# Mutating a minibinder against a DUF3052 family protein

The target is a DUF3052 family protein from a Chloroflexota bacterium, and the sequence used may be a single domain of it. The site consists of a beta strand, its flanking loops and an adjacent helix.

Target sequence: MLPELKKLGVVAGQKILVHRAPKSFTQELRDYALPDTLISTRPAAHAQYDMIFHFAAPDEELDALFAEMARALQADGALWVVIPKAKQARALGYPYDGKRLIQAALKTTLVDNKTFAFSPDEQGTRFVLRKEFRGDR

Starting minibinder, 67 residues: KAEVKGLIVDEDDGKAYFTVKKNGKETKHKAELVAEEELYLDSKIGDTKVKKLFLSPEDFMEYIKSL

All structures and binding effects described here come from computation, not from experiments. A script picks the mutations, and each variant is built from and compared with the best design so far, called the incumbent.

In the starting model, the binder's first strand pairs with the target's backbone from Leu34 to Thr41, while the binder's helix lies over target Leu38.

## Lys5Val and Lys65Tyr

Q: Binder Lys5, on the first strand, rests against target Ala33, Leu34 and Pro35, while Lys65, on the helix, forms a salt bridge with target Asp36. What happens when both lose their charge?

A: The pair is predicted to be very harmful. The binder can no longer be placed reliably, so its new contacts are unknown. Losing the attraction to Asp36 may contribute.

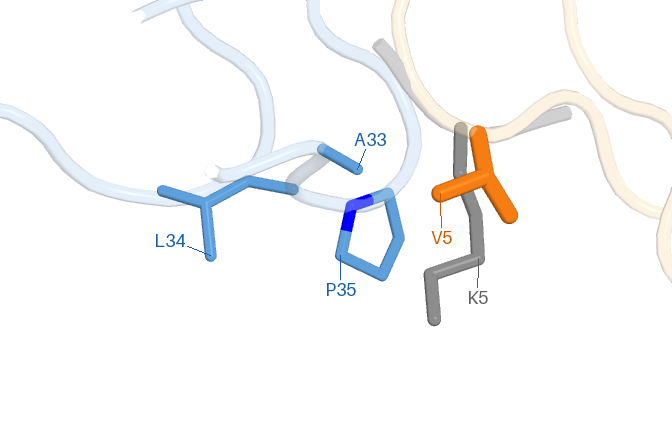
Lys5Val beside target Ala33, Leu34 and Pro35, with the old side chain in gray, the new one in orange and target residues in blue. Here and below, any dashes link polar atoms that lie close in one sampled model; a bond that most other predictions lack is treated as absent in the text.

## Lys5Arg and Glu58Asp

Q: Binder Lys5 touches the target loop at Ala33 to Pro35, and helix residue Glu58 pairs with target Lys15 while leaning on Leu38. How do charge-preserving swaps fare?

A: They are predicted to be harmless but no improvement, so the incumbent stays. Arg5 adds a hydrogen bond to the backbone of target Ala33, and the shorter Asp58 keeps the salt bridge but leaves Leu38. Gains and losses may cancel.

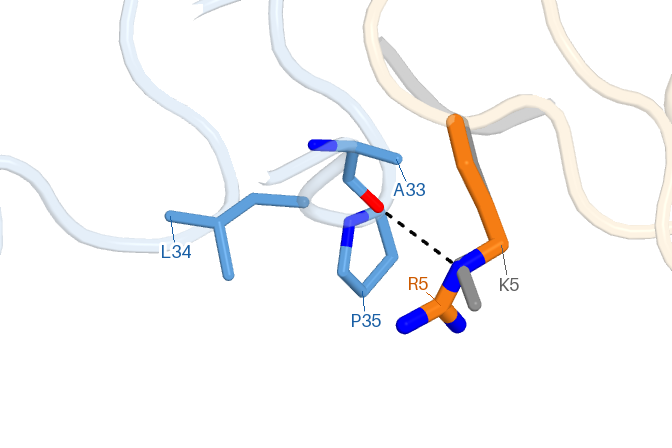
Lys5Arg beside target Ala33, Leu34 and Pro35.

## Glu3Phe, Leu7Arg, Asp10Glu and Glu11Asp

Q: Binder Glu3, Leu7 and Asp10 touch target Pro35, Leu38 and Thr41 respectively, and binder Glu11 hydrogen-bonds to Thr41 and Arg42. What comes of changing them together?

A: The result is predicted to be very harmful, leaving no dependable model of the complex. One suspect is Arg7, which puts a charge where leucine met leucine, in the middle of the paired strand.

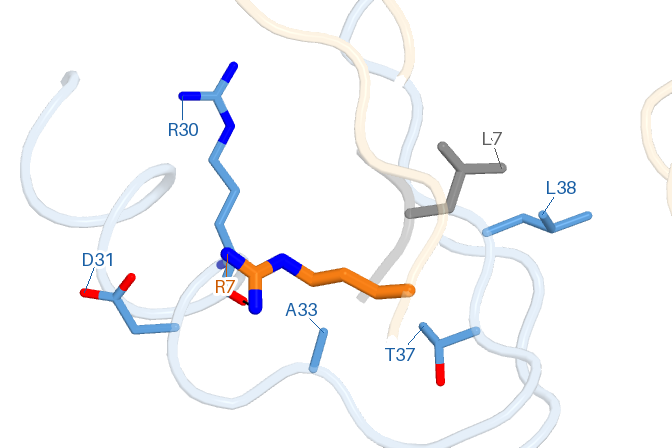
Leu7Arg with target Arg30, Thr37 and Leu38.

## Glu11Asp and Lys49Pro

Q: Binder Glu11, in the loop after the first strand, hydrogen-bonds to target Thr41 and Arg42, while Lys49, on the fifth strand, has no lasting target contact. What do aspartate and proline bring?

A: They are predicted to be helpful, and this variant becomes the incumbent. Asp11 keeps a backbone hydrogen bond to Thr41 and takes over the Arg42 salt bridge from binder Asp12. Binder Glu37 also reaches target Ala44. The shorter acid may suit Arg42, though proline could matter through the fold.

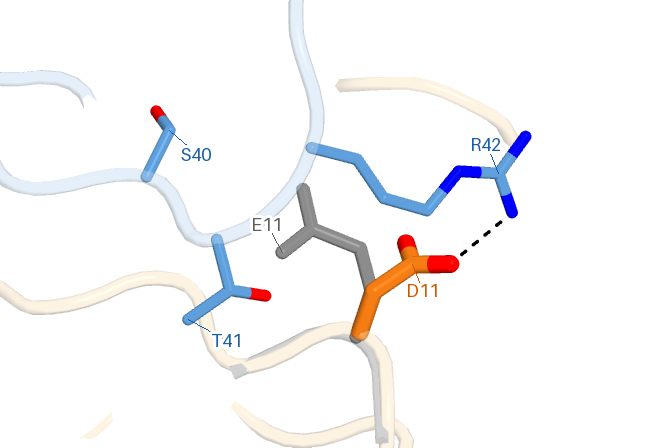
Glu11Asp beside target Ser40, Thr41 and Arg42.

## Leu7Tyr, Asp12Ser, Tyr17Ile and Glu37Gln

Q: Binder Leu7, Tyr17 and Glu37 lie against target Leu38, Arg30 and Ala44 respectively, and binder Asp12 grazes Thr41. How does the design respond to replacing them?

A: This set is predicted to be very harmful. No trustworthy binding arrangement emerges. Tyrosine may fit poorly at position 7, and Ile17 lacks the ring that lay against Arg30.

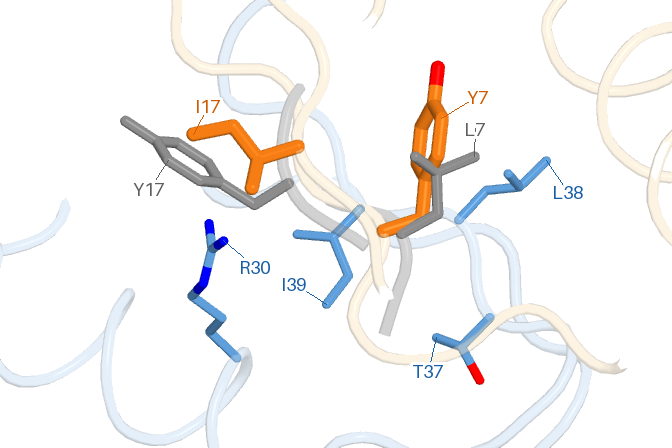
Leu7Tyr and Tyr17Ile with target Arg30, Thr37, Leu38 and Ile39.

## Val4Thr and Leu7Ile

Q: Binder Val4 pairs its backbone with target Asp36, and Leu7 does so with target Thr37 and Ile39. What do side chains of similar size do here?

A: Even these are predicted to be very harmful. Ile7 retains leucine's contacts, but Thr4 loses its backbone hydrogen bond and binder Asp10 leaves target Thr41. The more polar threonine may loosen the start of the strand.

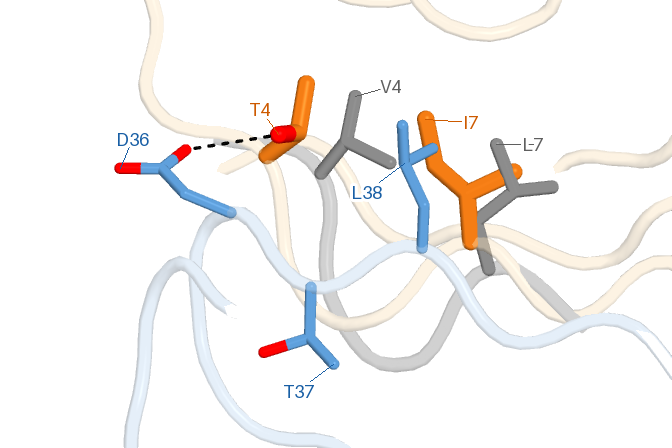
Leu7Ile and Val4Thr beside target Asp36, Thr37 and Leu38.

## Val9Leu and Lys65Ile

Q: Binder Val9 pairs with the backbone of target Ile39 and Thr41, and Lys65 bridges to target Asp36. What follows from making both more hydrophobic?

A: The change is predicted to be harmful. Leu9 gains contact with target Leu38, but Ile65 cannot form the salt bridge, and binder Leu7 loses its backbone bond to Thr37. The weaker hold around Asp36 probably outweighs the added packing.

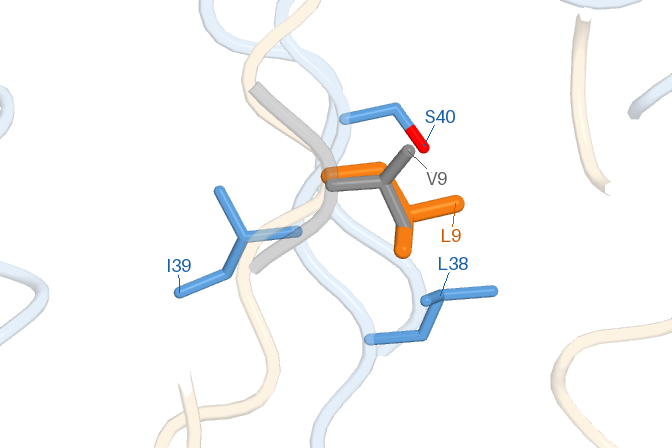
Val9Leu beside target Leu38, Ile39 and Ser40.

## Tyr17Trp and Glu37Asp

Q: Binder Tyr17, on the second strand, rests on target Arg30, and loop residue Glu37 meets target Ala44. What about a larger ring and a shorter acid?

A: Together they are predicted to be harmless, with no clear gain, and are not kept. Trp17 still lies against Arg30, while Asp37 only brushes Ala44. Either aromatic ring seems able to offer arginine a flat face.

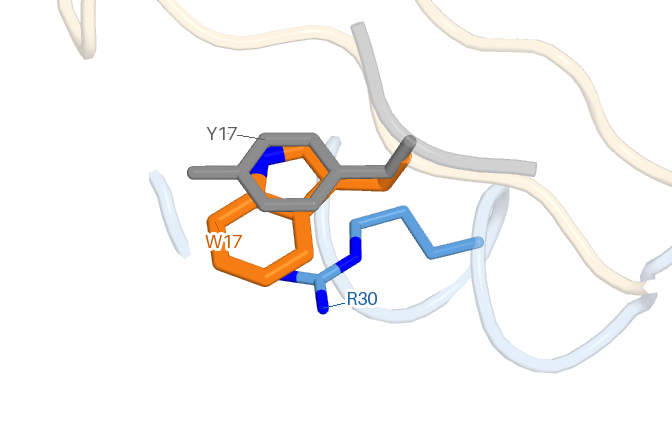
Tyr17Trp beside target Arg30.

## Lys5Leu, Ile8Val, Asp59Glu and Phe60Leu

Q: In the incumbent, Lys5 touches target Ala33 and Ile8 touches target Arg30 and Ile39. Binder helix residues Asp59 and Phe60 have no stable target partner. How does this combination fare?

A: It is predicted to be helpful and is carried forward. Leu5 covers Ala33 and Pro35, a plausible nonpolar match, and Val8 keeps isoleucine's partners. Binder Asp10 and Asp13 gain salt bridges to target Lys23, although Asp11 loses its bridge to Arg42. No single mutation can be credited.

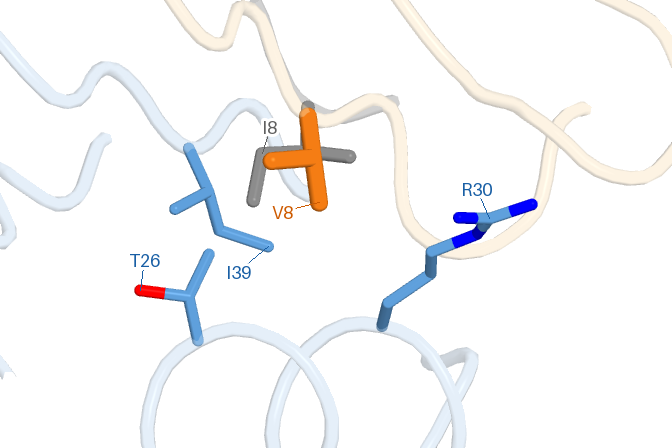
Ile8Val with target Thr26, Arg30 and Ile39.

## Phe18Leu and Ser43Asp

Q: Binder Phe18 and Ser43, on the second and fourth strands, make no consistent contact with the target. Does changing them matter?

A: The pair is predicted to be helpful, giving a new incumbent. Neither new residue engages the target, but the backbone bond to target Leu34 passes from binder Gly6 to Leu5. A small adjustment of the fold may reseat the first strand.

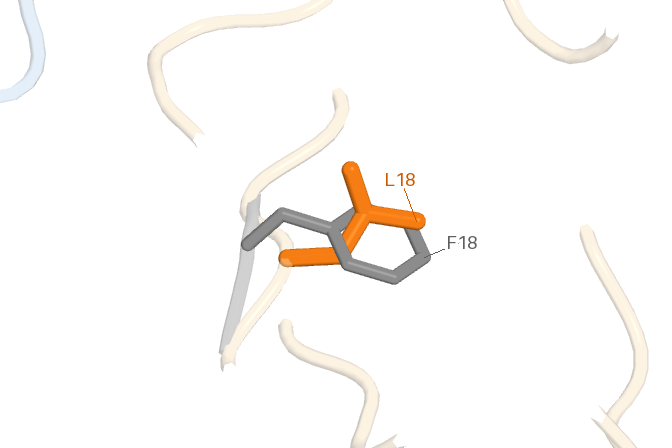
Phe18Leu, with no target residue near enough to draw.

## Gly14Lys, Asn23Asp, Glu26Ile and Glu38Met

Q: Binder Gly14 and Glu26 sit in strands and Asn23 and Glu38 in loops, all without a regular target partner. What is the effect of replacing them?

A: This variant is predicted to be helpful and takes over as incumbent. The contacts are unchanged and do not explain the gain.

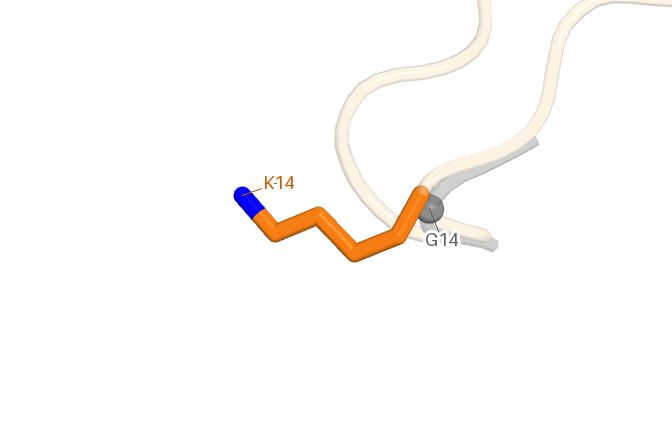
Gly14Lys, with no target residue within drawing range.

## Leu5Arg, Val8Asp, Lys28Arg and Glu58Arg

Q: Binder Leu5 covers target Ala33 and Pro35, Val8 meets target Arg30 and Ile39, Lys28 skims target Asp31, and Glu58 pairs with target Lys15. What does a new charge pattern do?

A: It is predicted to be very harmful, and the binder's position becomes uncertain. Arginine was tolerated at position 5 earlier, so likelier causes are Asp8 beside nonpolar Ile39 and Arg58 facing positive Lys15.

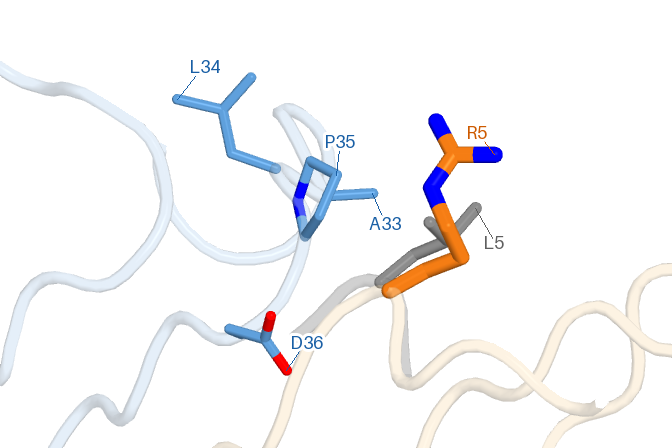
Leu5Arg with target Ala33, Leu34, Pro35 and Asp36.

## Gly6Trp, Leu7Val, Asp13Gln and Glu58Arg

Q: Binder Gly6 lightly contacts target Leu34 and Thr37, and Leu7 lies on target Leu38. Binder Asp13 and Glu58 bridge to target Lys23 and Lys15. How do these swaps play out?

A: On balance they are predicted to be harmful. Trp6 spreads over target residues including Leu29, Tyr32 and Ile39, and Val7 preserves the strand pairing. However, the salt bridges to Lys23 and Lys15 vanish, which may cost more than the tryptophan adds.

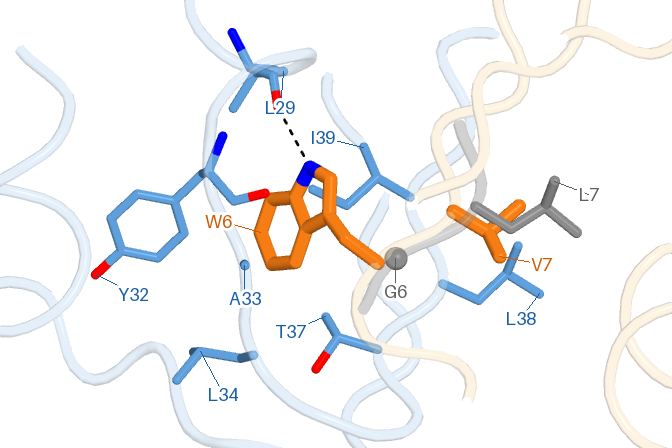
Gly6Trp and Leu7Val with target Leu29, Tyr32, Leu34, Leu38 and Ile39.

## Leu7Glu, Val8Ile, Val9Leu and Glu37Arg

Q: Binder Leu7, Val8 and Val9 run along target Thr37 to Thr41, while binder Glu37 just reaches Ala44. What happens when all four change?

A: The variant is predicted to be harmful. Backbone pairing survives, Ile8 adds target Thr26, and Arg37 settles against Ala44. But Glu7 sets a charge on nonpolar target Leu38, and binder Lys28 approaches the like-charged target Arg30. Either could be costly.

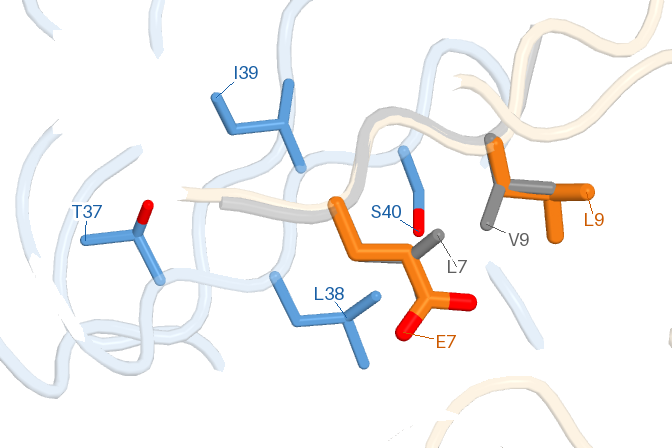
Leu7Glu and Val9Leu beside target Thr37, Leu38, Ile39 and Ser40.

## Gly6His and Leu7Ser

Q: Binder Gly6 has only glancing contact with target Leu34 and Thr37, whereas Leu7 presses on target Leu38. What if the bulk moves from position 7 to position 6?

A: That shift is predicted to be very harmful, with no credible docked structure. Serine probably gives up the hydrophobic contact, and histidine may crowd the target loop.

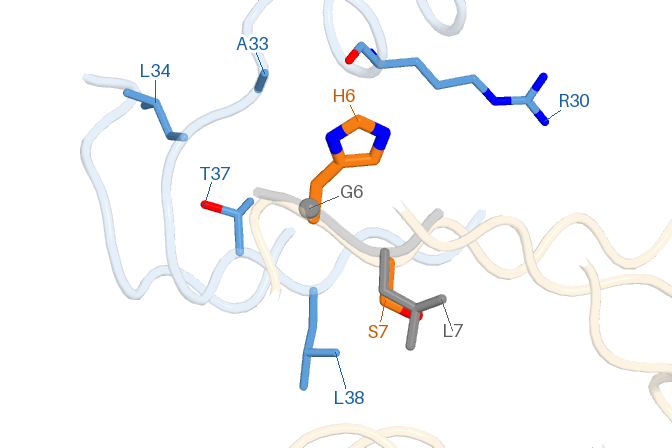
Leu7Ser and Gly6His with target Arg30, Leu34, Thr37 and Leu38.

## Leu5Ala, Leu7Phe, Tyr17Leu and Glu37Asp

Q: Binder Leu5 contacts target Ala33 and Pro35, Leu7 target Leu38, and Tyr17 target Arg30, with Glu37 at the edge of target Ala44. How does resizing them turn out?

A: The combination is predicted to be very harmful. The complex is too uncertain to read contacts from. Trimming positions 5 and 17 may remove useful packing, and a rigid ring may not substitute for Leu7.

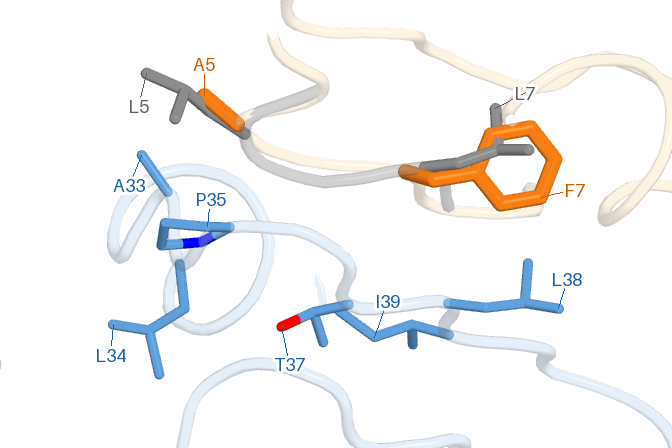
Leu5Ala and Leu7Phe, laid onto the earlier design's pose, with target Ala33, Pro35 and Leu38.

## Lys14Pro, Glu37Asn, Leu60Phe and Ser66Thr

Q: Binder Glu37 grazes target Ala44, while strand residue Lys14 and helix residues Leu60 and Ser66 have no sustained target contact. What do these peripheral mutations do?

A: They are predicted to be very harmful. Their own contacts hardly change, but binder Asp13 loses its salt bridge to target Lys23. Proline restricts the backbone and may distort the neighboring loop that carries Asp13.

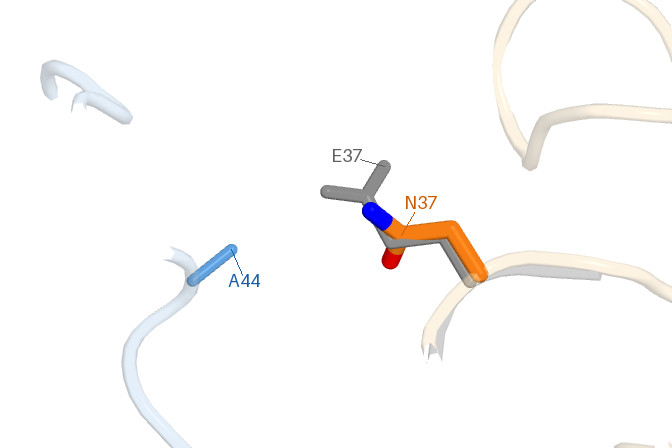
Glu37Asn beside target Ala44.

## The final design

The best design is the variant that added Gly14Lys, Asn23Asp, Glu26Ile and Glu38Met. It also inherits Glu11Asp, Lys49Pro, Lys5Leu, Ile8Val, Asp59Glu, Phe60Leu, Phe18Leu and Ser43Asp. It is predicted to be far better than the start, and its interface is modelled with confidence.

Final sequence: KAEVLGLVVDDDDKKAYLTVKKDGKITKHKAELVAEEMLYLDDKIGDTPVKKLFLSPEELMEYIKSL

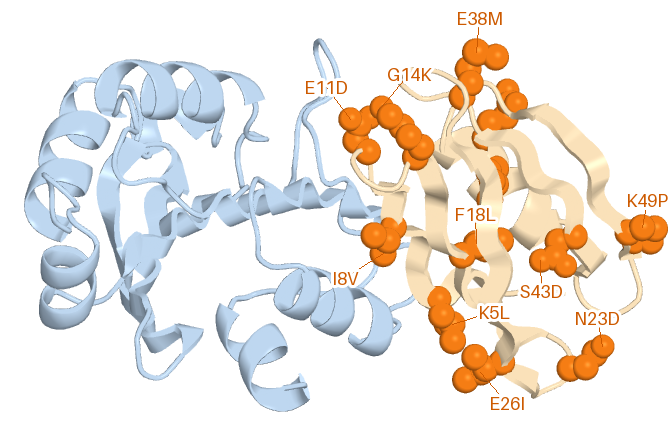
The final complex, with the target in pale blue, the binder in pale orange and side chains that differ from the start as orange spheres.

## What this target wants from a binder

The predictions favor a strand that pairs with the target's backbone: binder positions 4, 5, 7 and 9 bond to target Asp36, Leu34, Thr37, Ile39 and Thr41. Modest nonpolar side chains suit it, with valine at 4, 8 and 9 and leucine at 5 and 7. Binder Leu7 joins Pro57, Glu58 and Met61 around target Leu38. Every variant replacing Leu7 fares worse, although none changes it alone.

Around that strand, the predictions favor complementary charges. In the final model, binder Asp10 and Asp13 pair with target Lys23, Asp11 with target Arg42, Glu58 with target Lys15, and Lys65 with target Asp36. An aromatic ring at binder position 17 suits target Arg30.

Because the mutations come in groups, the cautions are inferences: avoid polar or charged residues at binder positions 4, 7 and 8, bulky rings at 6 and 7, proline at 14, and removing the charges at 13, 58 or 65. Extra contact does not guarantee better predicted binding, and positions away from the interface deserve attention too.